# Designing an antibody Fv against SigJ

The target was the ECF RNA polymerase sigma factor SigJ from Streptomyces: MSKVEEFEELRPLLFSIAYRILGSVGEAEDAVQETWLRFDTSATRPVSAKGFLSATVTRIAIDVLRSARVRREKYVGPCCPSRS

The starting Fv, numbered sequentially along each chain: VH: EVQLQESGPSLVKPSQTLSLTCSVTGDSVSDDAWSWIRKFPGNKLEYMGYIDPLGNTFYHPSLKSRISITRDTSKNQHYLQLSSVTTEDTATYYCANFLGDYWGEGTLVTVSA VL: DIVLTQSPATLSVTPGDSVSLSCRASQSVYDELHWYQQKSHESPRLLIKYASTLESGIPSRFSGSGSGTDFTLSINSVETEDFGMYFCQQDYGDPPTFGGGTKLEIK

A model of the two together, with the target as the first chain:
């Protein structure tokens, strides 16, 4: 199974994880795309693609969420309607 | 500010199940991934596993047959269970968030007859 | 498992000295290498994430460098509160792993 086929099989799971953390379709898709780039550029195939990809997307999504929280905490009265 | 606190027994007998609770304040358990790490005598750290925001779990392969990480979102807690313990499971157990920037104080668990 | 080898095991210094601690990975972990400090009777404290990014609230005398397999934690002008254990940790591979630690102690 190619890297592309393996990733596409897991994409719905990865999106679900990212969306649960971020609550935004656009941000979740971005996190999934970043996860693909890390997987595609890996010189060594991980023993568990599901484990590697799940951990990677979780890490990226949490980093994004925390960056957004820091920006909101610095600005008085944040307003964040999200439509993507 | 996120704060984590481990609780549970400090002494467990061989063959029993070690059960620990991590209480989280300042964040929702359902909005992050949460990890358990242990530190053996001699300062060796081992990443045991984590539970993600969907409730899926990922475990160290050497522990997979004995470990269970669960959560209760209504109590804002997550839990570690390690079955069939031996003296080699004596360690300080920490809960942490997934990125590792918030850690509990740690709790020493001794496995002894 | 990806093995992280830290050297030296112990580093004895006087406050004001500048030091470097090494972490070598058994295979490339790219930039997925993080540094923790742990003082006696305390929890680990994240210092550096992604090889070189200083965690919020950590003094600027701490810095990290490296990529791939060779990583360095540097402390510019050690202060008395810096003594303790330092661990590197990778989370590129499954499972995540820690190095064996470097003890920074007063000379």

Everything said here about structures and binding comes from computational prediction, not measurement.

## 1. VH Y50L/VL Y92M

We begin with VH Y50L/VL Y92M, which ranked far lower than the start. VH Y50 had rested on target A55 and hydrogen-bonded to its backbone, while VL Y92 had hydrogen-bonded to target S42 and packed against F52. Neither replacement offers a ring or hydroxyl, perhaps explaining why no reliable pose emerged.

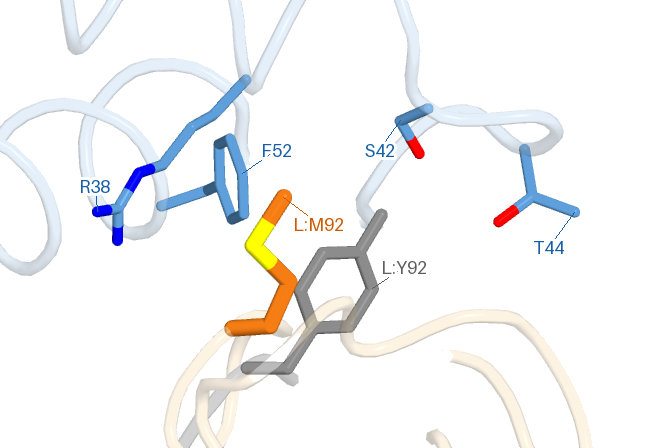
VL Y92M near target R38, S42, T44 and F52, with the old side chain gray, the new one orange and target residues blue. Throughout, dashed lines are the polar contacts of just the one model drawn; the discussion ignores those that don't recur across predictions.

## 2. VH S30A/VL P95L

With VH S30A/VL P95L, predicted affinity rose, making this variant the incumbent. VH position 30 gave up its hydrogen bonds to target R20, and VL position 95 made no consistent contact before or after. Next door, VL D94 gained a hydrogen bond to the target's S48 backbone, so removing proline may have let CDR-L3 settle differently.

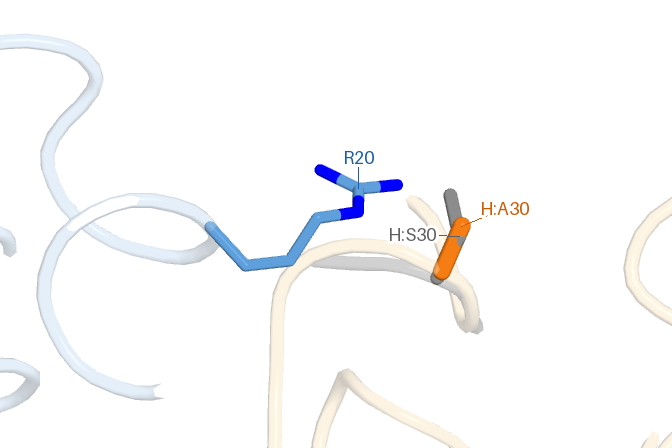
VH S30A beside target R20.

## 3. VH N97K/VL Q27F

VH N97K/VL Q27F ranked far below the incumbent, with no dependable pose. VH N97 had grazed target R66, which could repel a lysine. VL Q27 had hydrogen-bonded to target T44, something a phenyl ring cannot do.

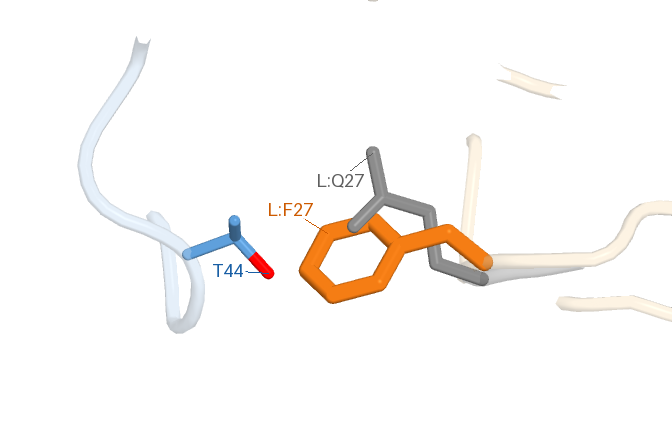
VL Q27F near target T44, with the variant laid onto the earlier design's pose.

## 4. VH D52S/F98L

Predicted affinity fell steeply with VH D52S/F98L, and the pose became uncertain. VH D52 had only brushed target I17, but VH F98, in CDR-H3, had packed against target A55, T58, R59 and I62. Leucine probably covered that helical surface less well, though the mutations were not separated.

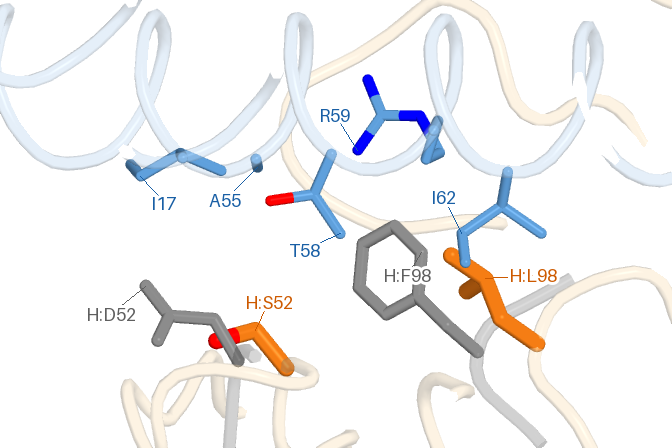
VH F98L and D52S with target I17, A55, T58, R59 and I62.

## 5. VH L99F/VL E32A

VH L99F/VL E32A was predicted to weaken binding greatly and gave no trustworthy pose. VH L99 had nestled against target R59, I62 and R66, where a ring might fit poorly. Alanine also removed the charge behind VL E32's salt bridge with target R38.

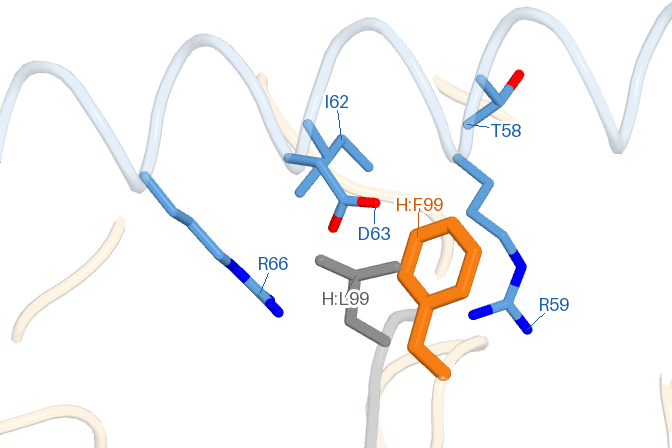
VH L99F among target T58, R59, I62, D63 and R66.

## 6. VH D31T/Y50F/F98Y

The variant VH D31T/Y50F/F98Y ranked lower. VH position 31 stayed peripheral, and VH F50 still packed on target A55 but lost the hydrogen bond. VH Y98 kept only target R59 of its former packing partners, suggesting that a hydroxyl suited that patch poorly. New packing of VL Y30 on target T41 and VL Y92 on target S42 apparently did not compensate.

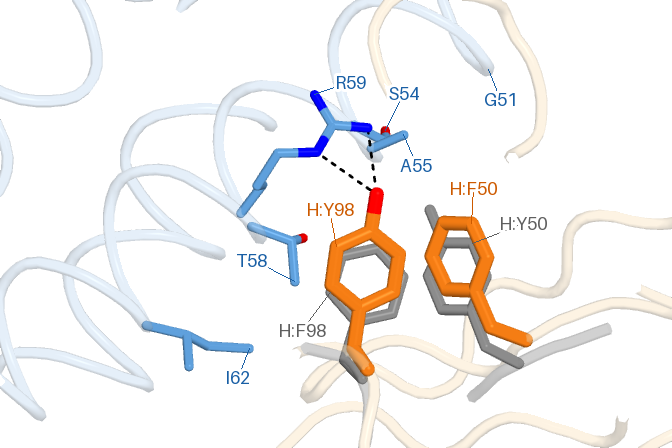
VH F98Y and Y50F with target G51, S54, A55, T58, R59 and I62.

## 7. VL Y92R/D94K

VL Y92R/D94K sent predicted affinity sharply down, leaving no reliable pose. The mutations replaced the tyrosine that met target S42 and F52 and the aspartate that bonded to the target's S48 backbone. They also made CDR-L3 more positive, plausibly a liability near target R38 and R59.

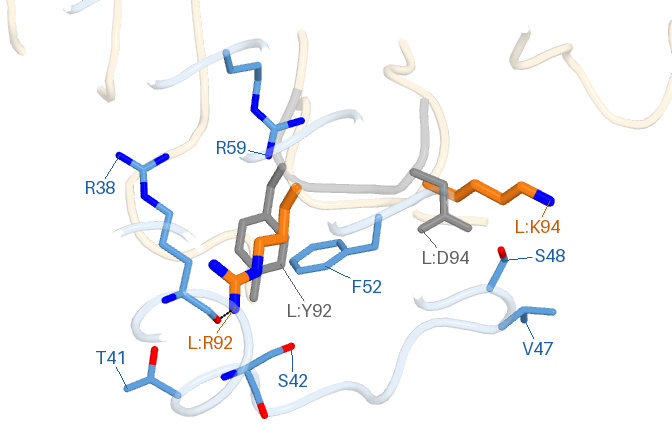
VL Y92R and D94K with target R38, S42, S48, F52 and R59.

## 8. VH A33P/VL Y92I

VH A33P/VL Y92I ranked much lower, and the complex could not be modelled with confidence. VH A33 had lightly touched target T58 and I62, and proline there might distort CDR-H1. At VL 92, isoleucine preserved hydrophobicity but offered neither a ring for target F52 nor a hydroxyl for S42.

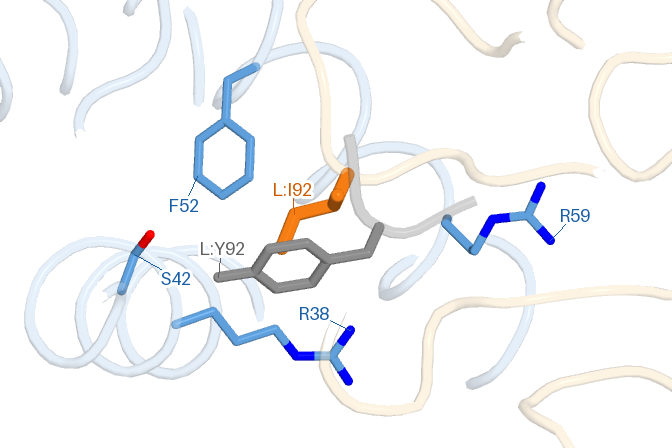
VL Y92I near target R38, S42, F52 and R59.

## 9. VH N56K/VL Y92K

A large fall in predicted affinity followed VH N56K/VL Y92K, again without a credible pose. VH N56 had merely skimmed target L13, so the likelier cause was losing VL Y92's contacts with target S42 and F52. Extra positive charge may have contributed.

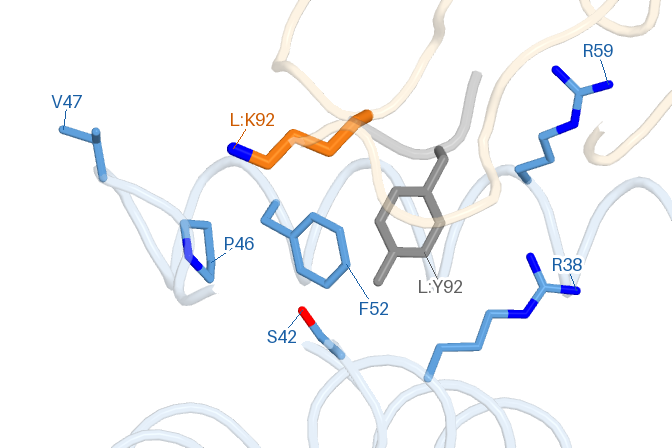
VL Y92K near target R38, S42, F52 and R59.

## 10. VH A33G/VL Y50H

VH A33G/VL Y50H ranked far lower. VL Y50 had packed on and hydrogen-bonded to target D63, which the shorter histidine hardly reached. VH G33 only grazed target I62. Packing also disappeared between VH P53 and target R20, VH L54 and target S16, and VH F98 and target A55, suggesting a wider loosening.

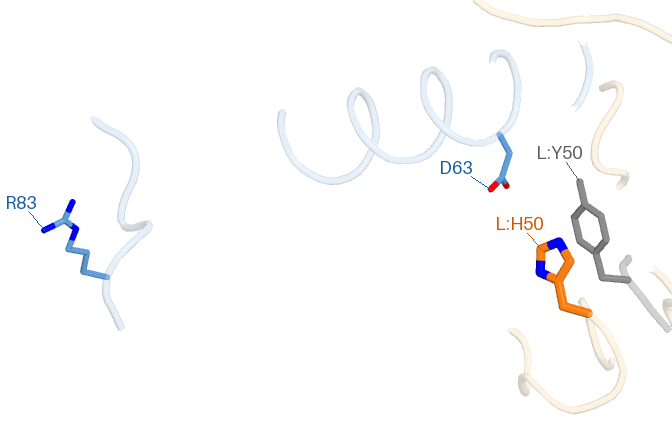
VL Y50H with target D63 and R83.

## 11. VH A33W/VL D91G

VH A33W/VL D91G was predicted to weaken binding severely, and no firm pose emerged. Tryptophan may have been too bulky where VH A33 had brushed target T58 and I62. VL D91 had packed on target R59 and hydrogen-bonded to it through the backbone, an arrangement that flexible glycine might unsettle.

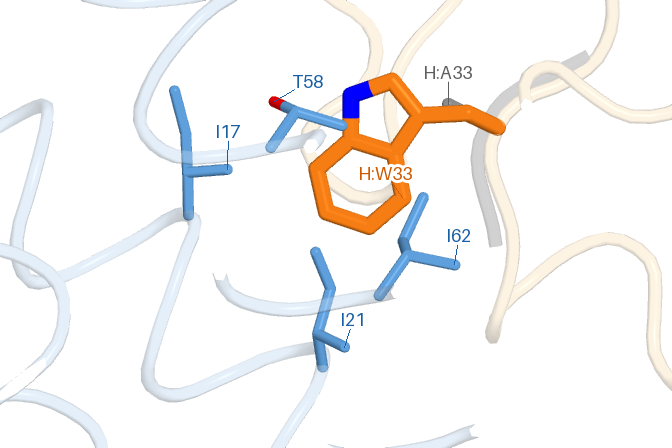
VH A33W among target I17, I21, T58 and I62, with the variant laid onto the earlier design's pose.

## 12. VH F98Y/Y102Q

Predicted affinity fell a long way with VH F98Y/Y102Q, and the pose was unresolved. Tyrosine at VH 98 had already coincided with reduced packing on the target's helix in variant 6. VH Y102 had only slight contact with target R66, but might have supported the shape of CDR-H3.

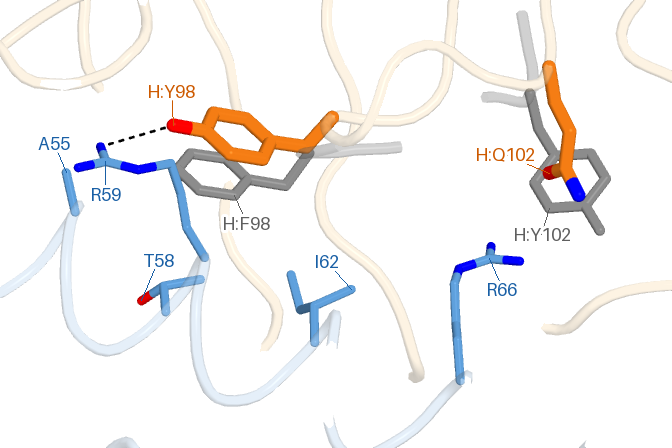
VH F98Y and Y102Q with target A55, T58, R59, I62 and R66.

## 13. VH D32E/F58Y/VL D91A

VH D32E/F58Y/VL D91A ranked higher and became the incumbent. The longer VH E32 kept the salt bridge with target R66 and added packing on I62, a plausible source of the gain. VH Y58 packed on target S54 but no longer on G51. VL A91 only grazed target R59, while VL D94 traded its bond to target S48 for packing on G51.

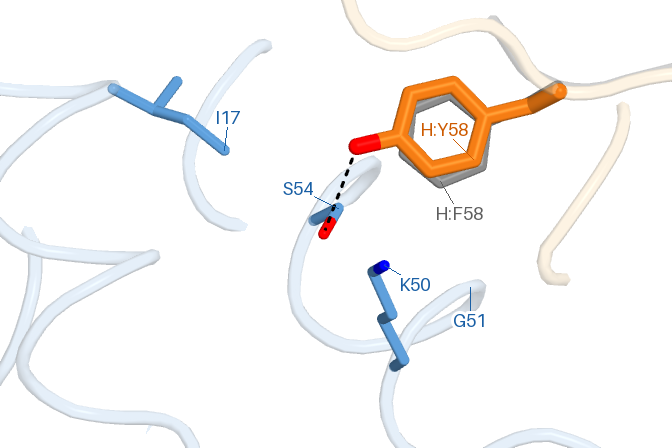
VH F58Y near target I17, K50, G51 and S54.

## 14. VH D27T/VL Y92T

VH D27T/VL Y92T ranked far below the new incumbent. VH position 27 lost its light contact with target R69. VL T92 had a hydroxyl but apparently lacked the reach, missing target S42 and scarcely meeting F52. VL D94 gained packing on target S48, but VH F98 came away from target I62.

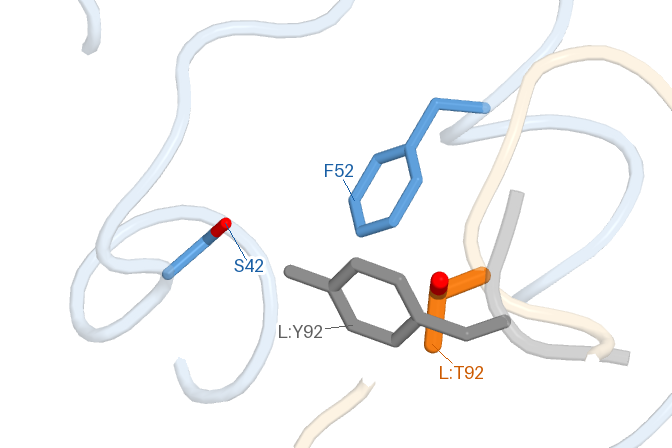
VL Y92T with target S42 and F52.

## 15. VH A30E/L99Y

With VH A30E/L99Y, predicted affinity dropped steeply. VH E30 formed no salt bridge with nearby target R20. VH Y99 kept target I62 and gained packing and a hydrogen bond with D63, but abandoned R59 and R66. VL E32 also lost a salt bridge to target R59, so the larger ring may have disturbed that arginine's surroundings.

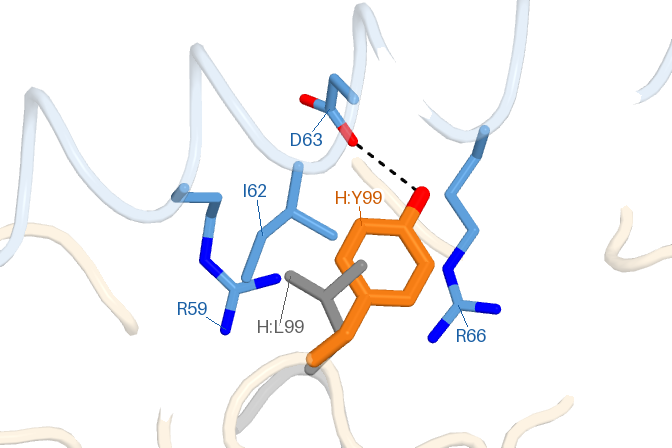
VH L99Y among target R59, I62, D63 and R66.

## 16. VH V29I/D52N

VH V29I/D52N was predicted to strengthen binding and took over as the incumbent. Direct contacts did not explain this: VH position 29 stayed off the target, and VH 52 still only brushed target I17. However, VH E32 gained a salt bridge with target R69, perhaps through a small shift in CDR-H1.

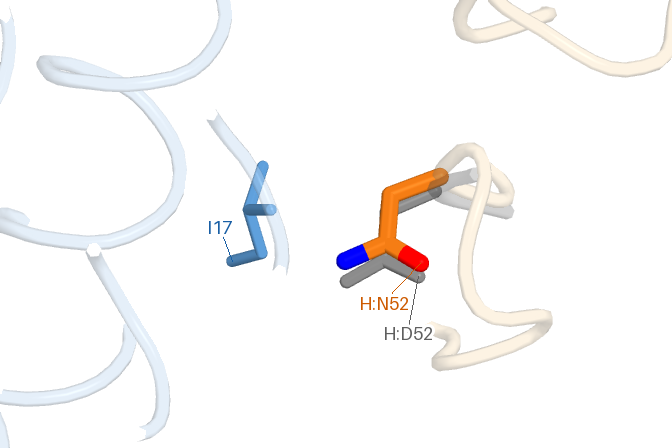
VH D52N beside target I17.

## 17. VH Y50F/VL D94N

VH Y50F/VL D94N ranked much lower. VH Y50 had by now been only loosely touching the target, and phenylalanine actually gained packing on target A55. VL N94, however, swapped aspartate's packing on target G51 for glancing contacts around P46 to F52. Losing an acid against this basic surface may have mattered, as may losing the hydroxyl.

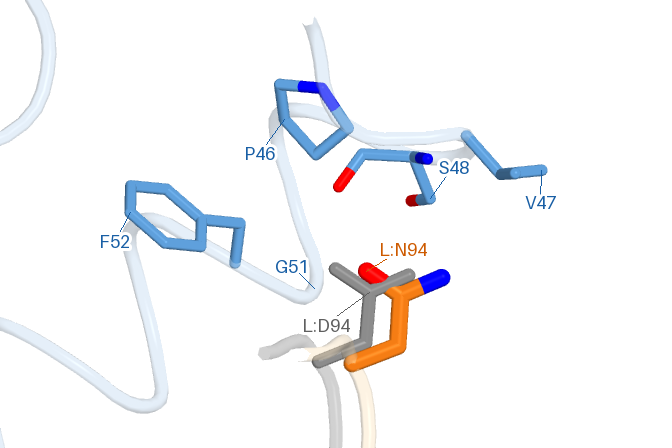
VL D94N near target P46, V47, S48, G51 and F52.

## 18. VH Y58S/VL Y30L

Predicted affinity fell with VH Y58S/VL Y30L. VH Y58 had packed on target G51 and S54 and hydrogen-bonded to S54, whereas serine made no lasting contact. VL Y30 had packed on target S42 and bonded to the backbone of T41 and A43, whereas leucine only skimmed target R38 and S42. Both sites seemed to benefit from tyrosine's reach and hydroxyl.

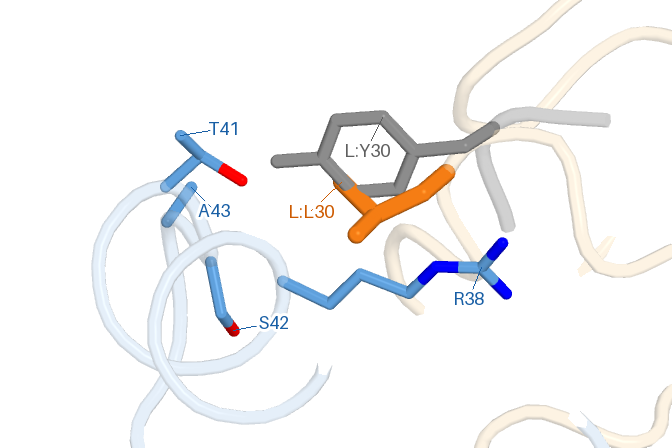
VL Y30L with target R38, T41, S42 and A43.

## What the predictions favor

The best design was variant 16, carrying VH V29I/S30A/D32E/D52N/F58Y and VL D91A/P95L. It ranked far higher than the start and had a confidently modelled interface.

Its sequence: VH: EVQLQESGPSLVKPSQTLSLTCSVTGDSIADEAWSWIRKFPGNKLEYMGYINPLGNTYYHPSLKSRISITRDTSKNQHYLQLSSVTTEDTATYYCANFLGDYWGEGTLVTVSA VL: DIVLTQSPATLSVTPGDSVSLSCRASQSVYDELHWYQQKSHESPRLLIKYASTLESGIPSRFSGSGSGTDFTLSINSVETEDFGMYFCQQAYGDLPTFGGGTKLEIK

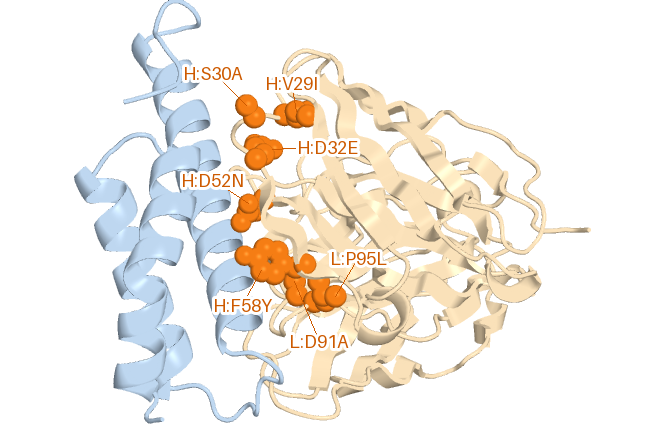
The whole final complex, with the target pale blue, the binder pale orange and side chains that differ from the start as orange spheres.

Because mutations always came in groups, preferences at single positions remain inferences. The predictions favor a hydrophobic core, with VH F98 and L99 on the target helix from A55 to R66, and VH P53 and L54 on the target's S16 to I21 stretch.

Around that core, they favor acids facing arginines: VH D27, E32 and D101 toward target R66 and R69, and VL E32 toward target R38 and R59. They also favor tyrosines that both pack and hydrogen-bond: VL Y92 at target S42 and F52, VL Y30 at target T41 to A43, VL Y50 at target D63, and VH Y58 at target S54. VL A91 sufficed for a backbone hydrogen bond to target R59.

The predictions argue against replacing VL Y92, VL D94, VH Y50 or VH A33, altering the VH F98 and L99 pair, or adding positive charge against this arginine-rich surface.